# Mutational analysis of a minibinder against an SCP2 domain-containing protein

The target is an SCP2 domain-containing protein from Pseudomonadota: MFKKMTTATILGLGLIGSTTAVAAKAPSFMSPAWAQELCTAWNNNPTLTEKLAGSWVKNNGGKGYKVMEISDSSMKTVPPVQLEIALQGGKAECLYGGPIKVTRLDYDYDYKMWATTHNWHHMGSPLTAMMFGRLNFKGPKMEAMENMRPFDAFLKLVKEVPATTPAP

The starting design is a minibinder of 64 residues: SLKEKKKAHLKEMLKIYDALEKVVKEVQKTGDEELTEALEKEAEKIFETDMDTLEEFKEAIKKQ

Here is the predicted structure of the unmutated complex.
């Protein structure tokens, strides 16, 4: 039944080359373009935007945003990327995803996380990842512990946002 | 209060996880992959129970 509509859809997608090119051109893992896609994915995830909209996002030292800096420790030439998260319309929204913008992080409020490429894609739960050395972390420990379900959602987005690796 | 009970639960979680992390580091040093994997499975059960309890506190506090 749906196969007959598929034939019409294929003809309606006479621009398949454009769609195929977009599908084949995911940004490089941990690149600024990839960080922008991660920021977009954050905003489409209610577990992040709604569950972090309370005390988590407000605990920012008066800056009005929190920084989440991430990097891949197995890719020595790829610098970290940053997200900036702020309260917008009652939600914890990502307003920036890209290269390092904030050069001095305050770990009373901000987060730094790093792992190998392999570990980013085989993270497991956040607490076991940190305990077994797959995820390295600096930041407010009690706040992170209190918000592990949103933290788990974030770690899943890192591996789910389409990316290419820089080396064959 | 529920907030105080939640805070006490979180403090106990941290004590247990700090102790467990020390055990994990010692086991990892042995290179015994089977024991390390078994320990991770047990740690995951503990984490899920603790996270479920924490979420129950959060929901109950929200309904006050």
């Amino acid at each position: 039944m749906f196969k007959k509509m598929t034939t019409a859809t294929i003809l309606g997608l006479g621009l398949i080359g454009s769609t195929t090119a977009v599908a084949a051109k995911a940004p490089s893992f941990m690149s600024p373009a990839w960080a922008q896609e991660l920021c977009t994915a954050w905003n489409n995830n209610p577990t992040l935007t709604e569950k972090l909209a309370g005390s988590w996002v407000k605990n920012n030292g008066g800056k009005g945003y929190k920084v989440m800096e991430i990097s891949d420790s197995s890719m020595k030439t790829v610098p970290p990327v940053q997200l900036e998260i702020a309260l917008q319309g009652g939600k914890a929204e990502c307003l920036y995803g890209g290269p390092i913008k904030v050069t001095r992080l305050d770990y009373d409020y901000d987060y730094k996380m790093w792992a190998t490429t392999h570990n980013w894609h085989h993270m497991g739960s956040p607490l076991t990842a940190m305990m077994f050395g797959r995820l390295n972390f600096k930041g407010p420990k009690m706040e992170a512990m209190e918000n592990m379900r949103p933290f788990d959602a974030f770690l899943k987005l890192v591996k789910e946002v389409p990316a290419t690796t820089p080396a064959p | 209060s529920l907030k105080e009970k939640k805070k006490a639960h979180l403090k106990e979680m941290l004590k247990i996880y700090d102790a467990l992390e020390k055990v994990v580091k010692e086991v990892q040093k042995t290179g015994d992959e089977e024991l390390t994997e078994a320990l991770e499975k047990e740690a995951e059960k503990i984490f899920e129970t603790d996270m479920d309890t924490l979420e129950e506190f959060k929901e109950a506090i929200k309904k006050q």

The site is largely helical. The target offers a hydrophobic surface of Leu127, Met131, Phe132, Met142, Met145 and Met148, accompanied by the charged Arg134, Glu146 and Arg149, and the binder lays two helices across it. All structures and effects on binding described here are computed predictions, not laboratory measurements. Each design is built on the running best and compared with it.

1. M51Y+L54K is predicted to impair binding. In the binder's second helix, Met51 packs on target Met148 and Leu54 on Glu146, whereas Tyr51 finds no stable partner and Lys54 only grazes the target. Binder Lys6 also loses its salt bridge to Glu146. Lost packing may be responsible, but neither mutation can be blamed individually.

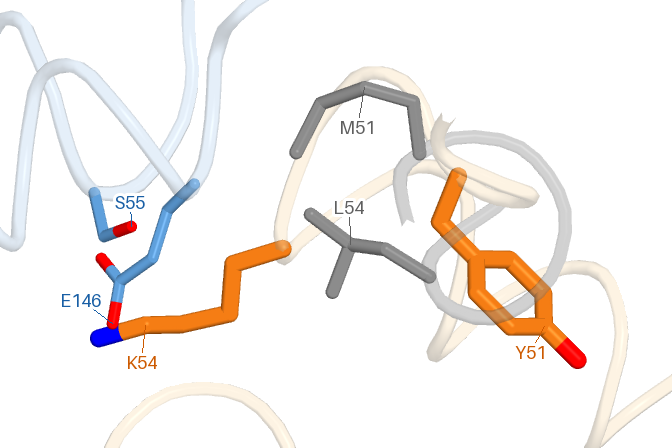
M51Y+L54K near target Ser55 and Glu146, with the old binder superposed on the new pose, old side chains in gray, new ones in orange and target residues in blue. Dashes in these pictures mark polar contacts in a single prediction; the text goes by what most predictions agree on, which may be fewer bonds.

2. With E40T+F47N, the modelled interface deteriorates. Binder Thr40 still touches target Thr128 and Phe132 but lacks the glutamate's salt bridge to Arg134. Asn47 stays against target Leu127, adding hydrogen bonds to its backbone and to Ser125. These bonds apparently do not compensate for giving up both a charge pair and an aromatic ring.

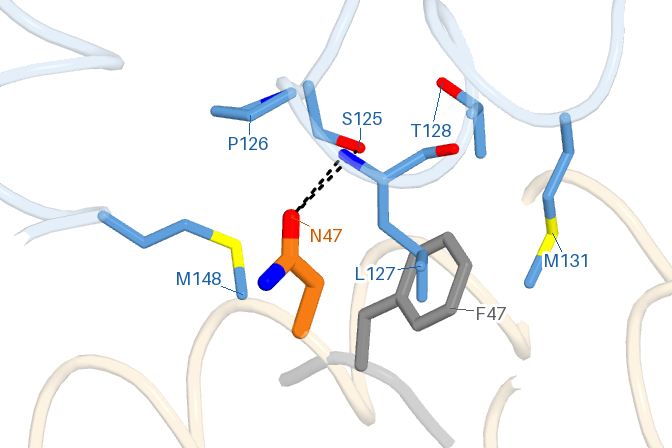
F47N among target Ser125, Leu127, Thr128 and Met131.

3. K6N is computed to be unfavorable. Lys6, in the binder's first helix, forms a salt bridge with target Glu146, which the shorter, neutral asparagine hardly reaches. This suggests that a long, positively charged side chain helps secure this end of the helix.

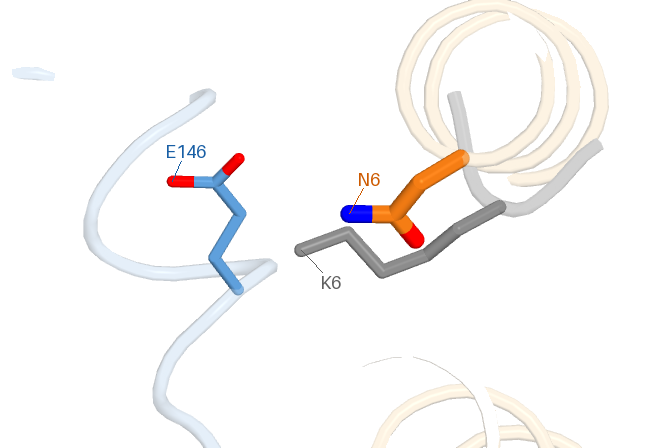
K6N beside target Glu146.

4. A43K is predicted to impair binding severely. Ala43, in the binder's second helix, lies just at the edge of contact with target Thr128 and Phe132. The lysine variant yields no reliable pose, so its contacts cannot be read, but a long, charged side chain probably cannot be accommodated so close to the hydrophobic surface.

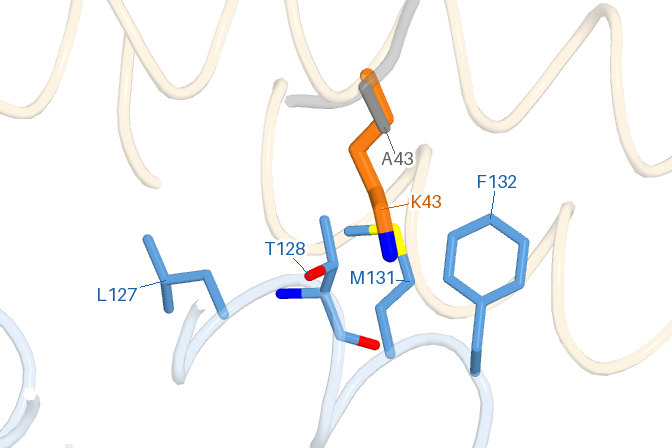
A43K superposed on the earlier design's pose, with target Leu127, Thr128, Met131 and Phe132.

5. The modelled interface deteriorates with E48D+M51F. Shortening binder Glu48 to aspartate removes its salt bridge to target Arg149, and Phe51 makes no lasting contact in place of the methionine's packing on Met148. The bridge from binder Lys6 to Glu146 disappears too. The result belongs to the pair and does not establish the effect of either mutation alone.

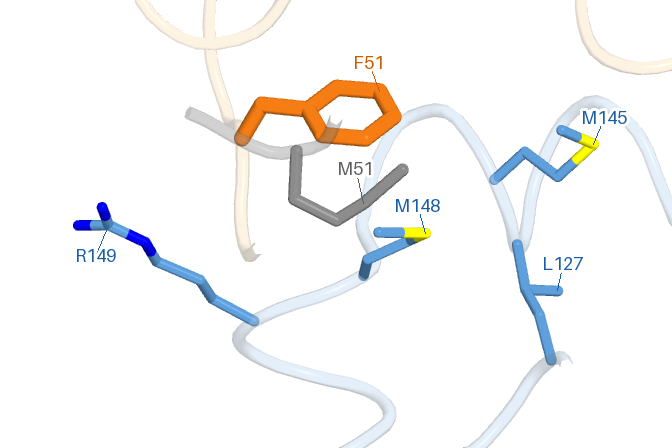
M51F with target Leu127, Met145, Met148 and Arg149.

6. E55G leaves predicted binding essentially unchanged. Glu55, in the binder's second helix, rests on target Arg149 without forming a salt bridge, and glycine gives up that contact. The packing seems to contribute little, so the running best remains the starting design.

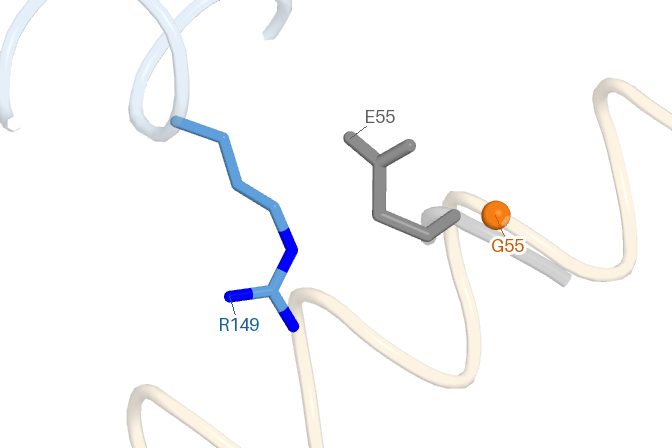
E55G beside target Arg149.

7. E44L+F47Y is computed to be neutral. Binder Leu44 only brushes target Thr128, on which the glutamate packs, while Tyr47 keeps the ring's contact with Leu127 and extends to Ser125 and Met148. Either both mutations are tolerated or their effects cancel, and neither is kept.

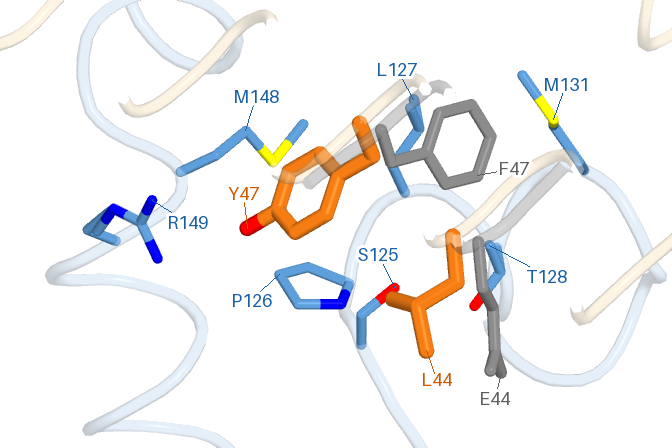
E44L+F47Y near target Ser125, Leu127, Thr128 and Met148.

8. With L10I+E55D, the modelled interface improves. In the binder's first helix, Ile10 retains the leucine's packing on target Met142 and Met145 and adds Glu146. In the second, Asp55 forms the salt bridge with target Arg149 that Glu55 lacks. The branched side chain, the better placed carboxylate or both could account for the gain. This design becomes the running best.

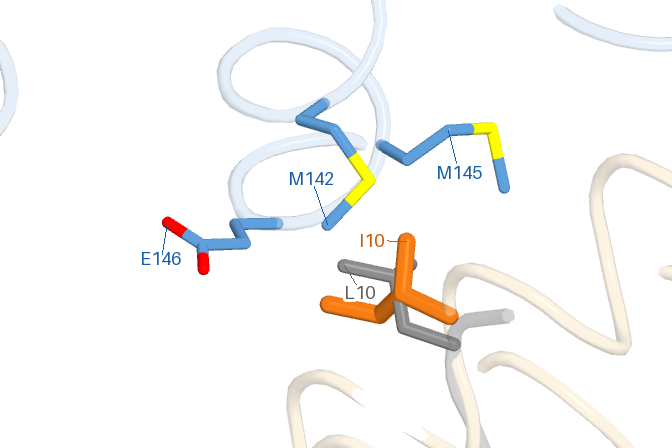
L10I against target Met142, Met145 and Glu146.

9. L39K+K58L is predicted to impair binding. Binder Leu39 packs on target Phe132, and Lys58 donates a hydrogen bond to the backbone of Glu146. Neither replacement keeps a consistent contact. The exchange puts a charge where a nonpolar group meets a ring and removes a donor from a backbone acceptor, and either mismatch could be costly.

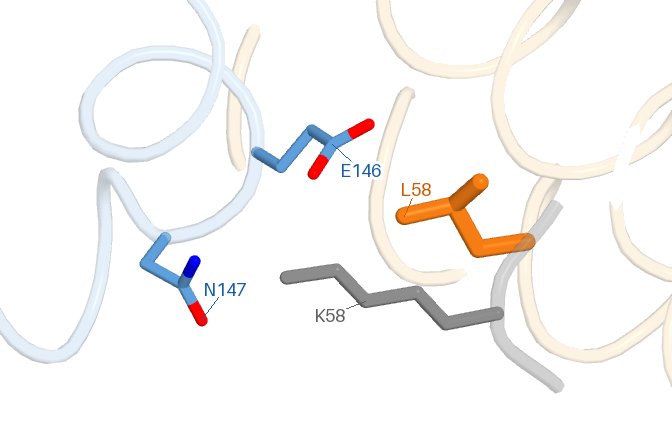
K58L near target Glu146 and Asn147.

10. E48W+D52N has no appreciable effect on the modelled interface and is not retained. Both binder acids lose their salt bridges to target Arg149, but Trp48 packs on the arginine and Asn52 hydrogen-bonds to it. These substitute contacts may suffice, particularly with binder Asp55 available to balance the charge.

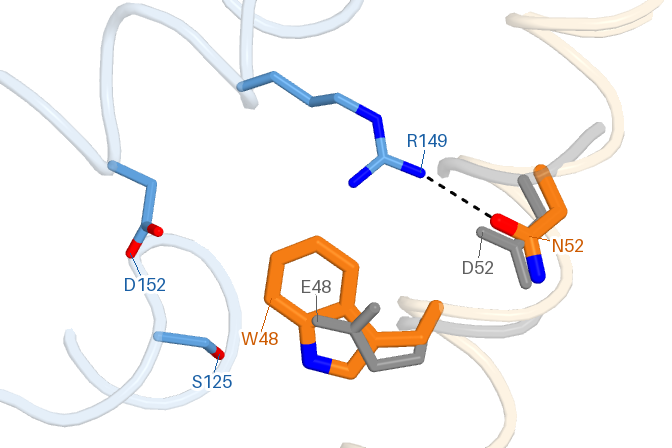
E48W+D52N with target Ser125, Arg149 and Asp152.

11. Predicted binding holds steady with L14I. Like the leucine in the binder's first helix, Ile14 packs on target Met142 and Met145. It also reaches Lys141, which gains a salt bridge to binder Asp18. Either aliphatic shape appears adequate, and the running best keeps Leu14.

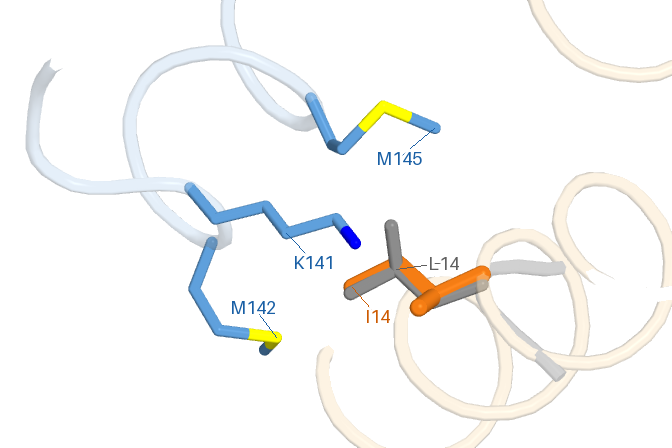
L14I against target Lys141, Met142 and Met145.

12. M51F alone is predicted to improve binding. Binder Met51 touches target Met148 and Arg149, whereas Phe51 lies among Leu127, Met145 and Met148, plausibly filling this hydrophobic patch more completely. Binder Tyr17 also gains a hydrogen bond to the backbone of Met131, and Glu40 one to Thr128. The same ring finds no partner in design 5, which carries E48D and lacks L10I+E55D, so its benefit seems to depend on context. Phe51 joins the running best.

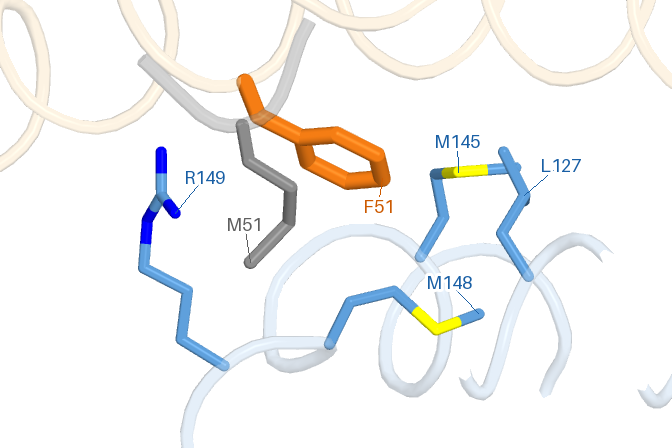
M51F among target Leu127, Met145, Met148 and Arg149.

13. Q28M is computed to be strongly unfavorable. Gln28, late in the binder's first helix, hydrogen-bonds to the backbone of target Phe132. Methionine packs on that residue but cannot donate such a bond. The size of the penalty suggests that this directional contact positions the helix in a way that nonpolar packing does not.

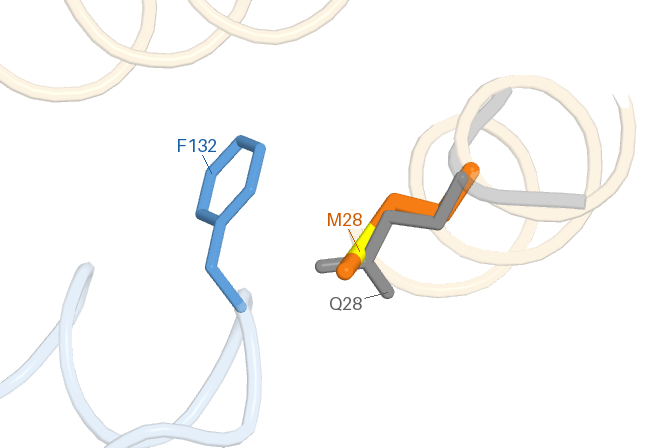
Q28M beside target Phe132.

14. The modelled interface deteriorates sharply with V24A. Alanine, in the binder's first helix, still touches target Met131 and Phe132 as valine does. Farther away, however, binder Phe51 loses Leu127 and Met145, and Lys6 loses its bridge to Glu146. The bulk of valine may be needed to seat the whole binder.

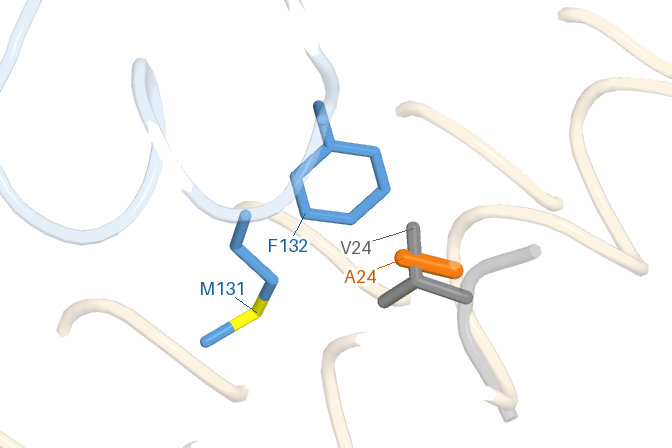
V24A against target Met131 and Phe132.

15. V24A+Q28M is likewise predicted to impair binding greatly. Binder Ala24 now touches only target Phe132, and Met28 again replaces the backbone hydrogen bond with packing. Along the same helix, Met13 parts from target Met145 and Leu14 from Met142. The larger nonpolar residue at position 28 evidently does not make up for the smaller one at 24.

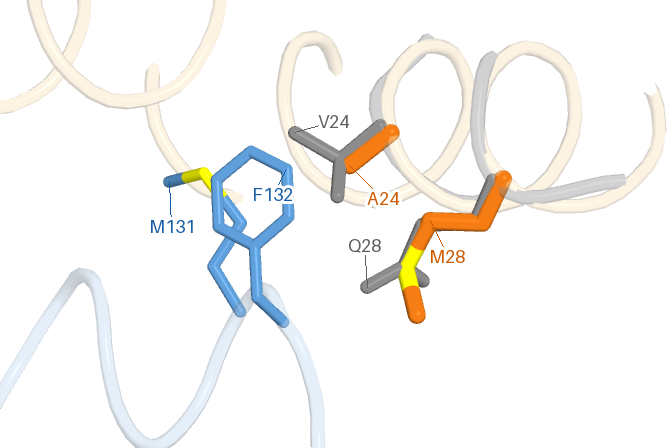
V24A+Q28M with target Met131 and Phe132.

16. Y17F is computed to make little difference. In the binder's first helix, Phe17 preserves the tyrosine's packing on target Leu127, Met130, Met131 and Met145, losing only the hydrogen bond to the Met131 backbone. The ring therefore seems to matter more than the hydroxyl. The running best keeps Tyr17.

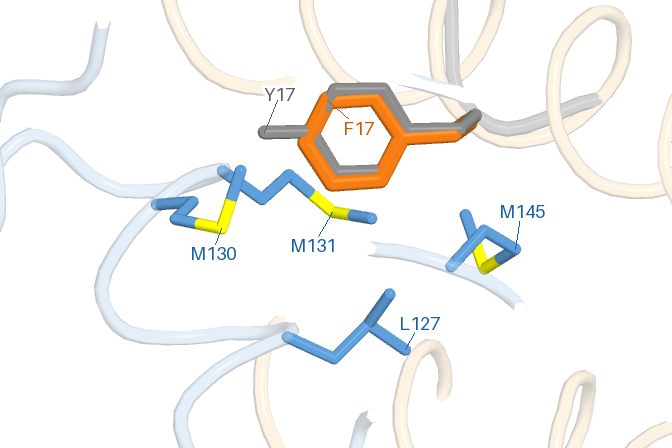
Y17F among target Leu127, Met130, Met131 and Met145.

17. With K7N, the modelled interface neither improves nor deteriorates noticeably. Lys7, early in the binder's first helix, scarcely meets target Met142, whereas asparagine packs on it. Neither this contact nor the lysine's positive charge appears important, and the mutation is not carried forward.

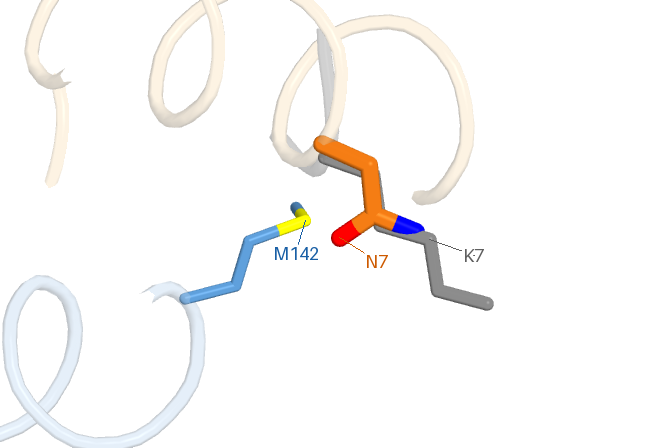
K7N beside target Met142.

18. K7D+Y17F is computed to be highly unfavorable. Binder Asp7 remains at the margin of target Met142, and Phe17 again lacks the hydrogen bond but keeps its packing, adding Lys141. Because Y17F alone is neutral, the result implicates Asp7, by itself or in combination. The contacts do not explain it, although a negative charge near the helix's partner Glu146 could be unwelcome.

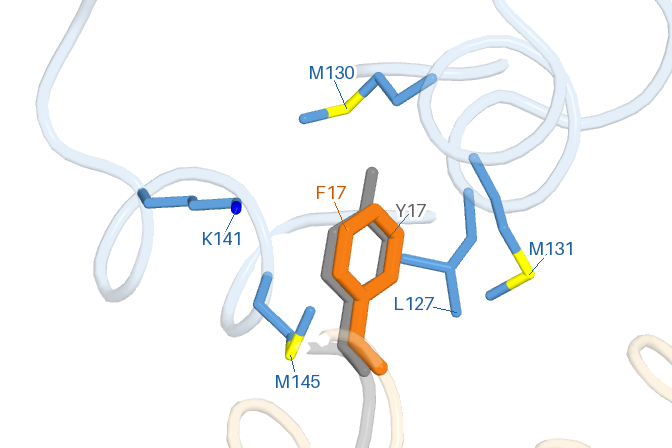
Y17F with target Leu127, Met130, Met131, Lys141 and Met145.

19. H9F is predicted to impair binding markedly. Neither histidine nor phenylalanine at this position in the binder's first helix makes sustained contact with the target. Elsewhere, binder Lys6 loses its bridge to target Glu146, Glu40 its hydrogen bond to Thr128, and Ala43 its packing on Met131. The effect is presumably indirect, and its cause is unclear.

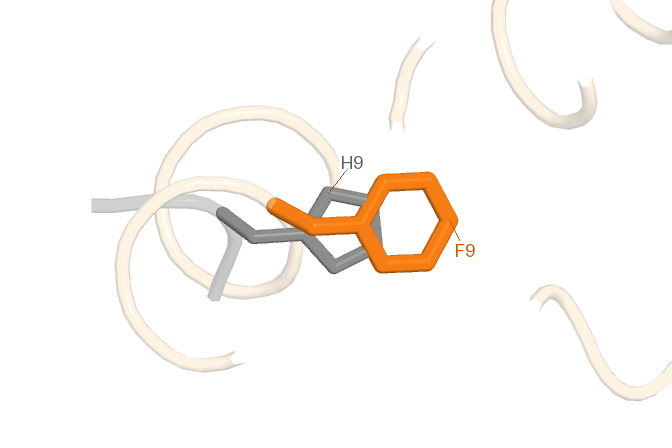
H9F, with no target residue close enough to be drawn.

The best design overall is design 12, which carries L10I+M51F+E55D. Its interface is confidently modelled, and it is predicted to bind far better than the starting design.

Final sequence: SLKEKKKAHIKEMLKIYDALEKVVKEVQKTGDEELTEALEKEAEKIFETDFDTLDEFKEAIKKQ

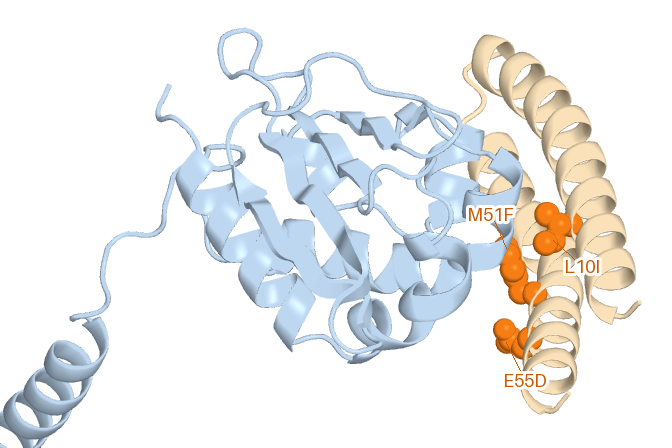
The final complex, with the target in pale blue, the binder in pale orange and the side chains that differ from the start as orange spheres.

The predictions favor a binder that covers this target's methionine-rich surface with well-fitted nonpolar side chains. Aliphatic residues at binder positions 10 and 14 meet target Met142 and Met145, while aromatic rings at 17, 47 and 51 gather around Leu127, with Phe51 also reaching Met145 and Met148. At target Met131 and Phe132, the models prefer valine to alanine at binder position 24, the small Ala43, and Gln28 as a hydrogen-bond donor to the backbone.

Around this core, the predictions favor complementary charges, most clearly binder Lys6 opposite target Glu146. Glu40 facing Arg134, Lys58 at the Glu146 backbone and Leu39 on Phe132 are supported only by paired mutations. Target Arg149 suits a nearby acid such as binder Asp55, yet accepts varied partners at positions 48 and 52. The mutations with the largest predicted penalties are A43K, V24A, Q28M, H9F and K7D+Y17F. The penalties at positions 7 and 9 caution against assuming that a residue with little target contact is free to change.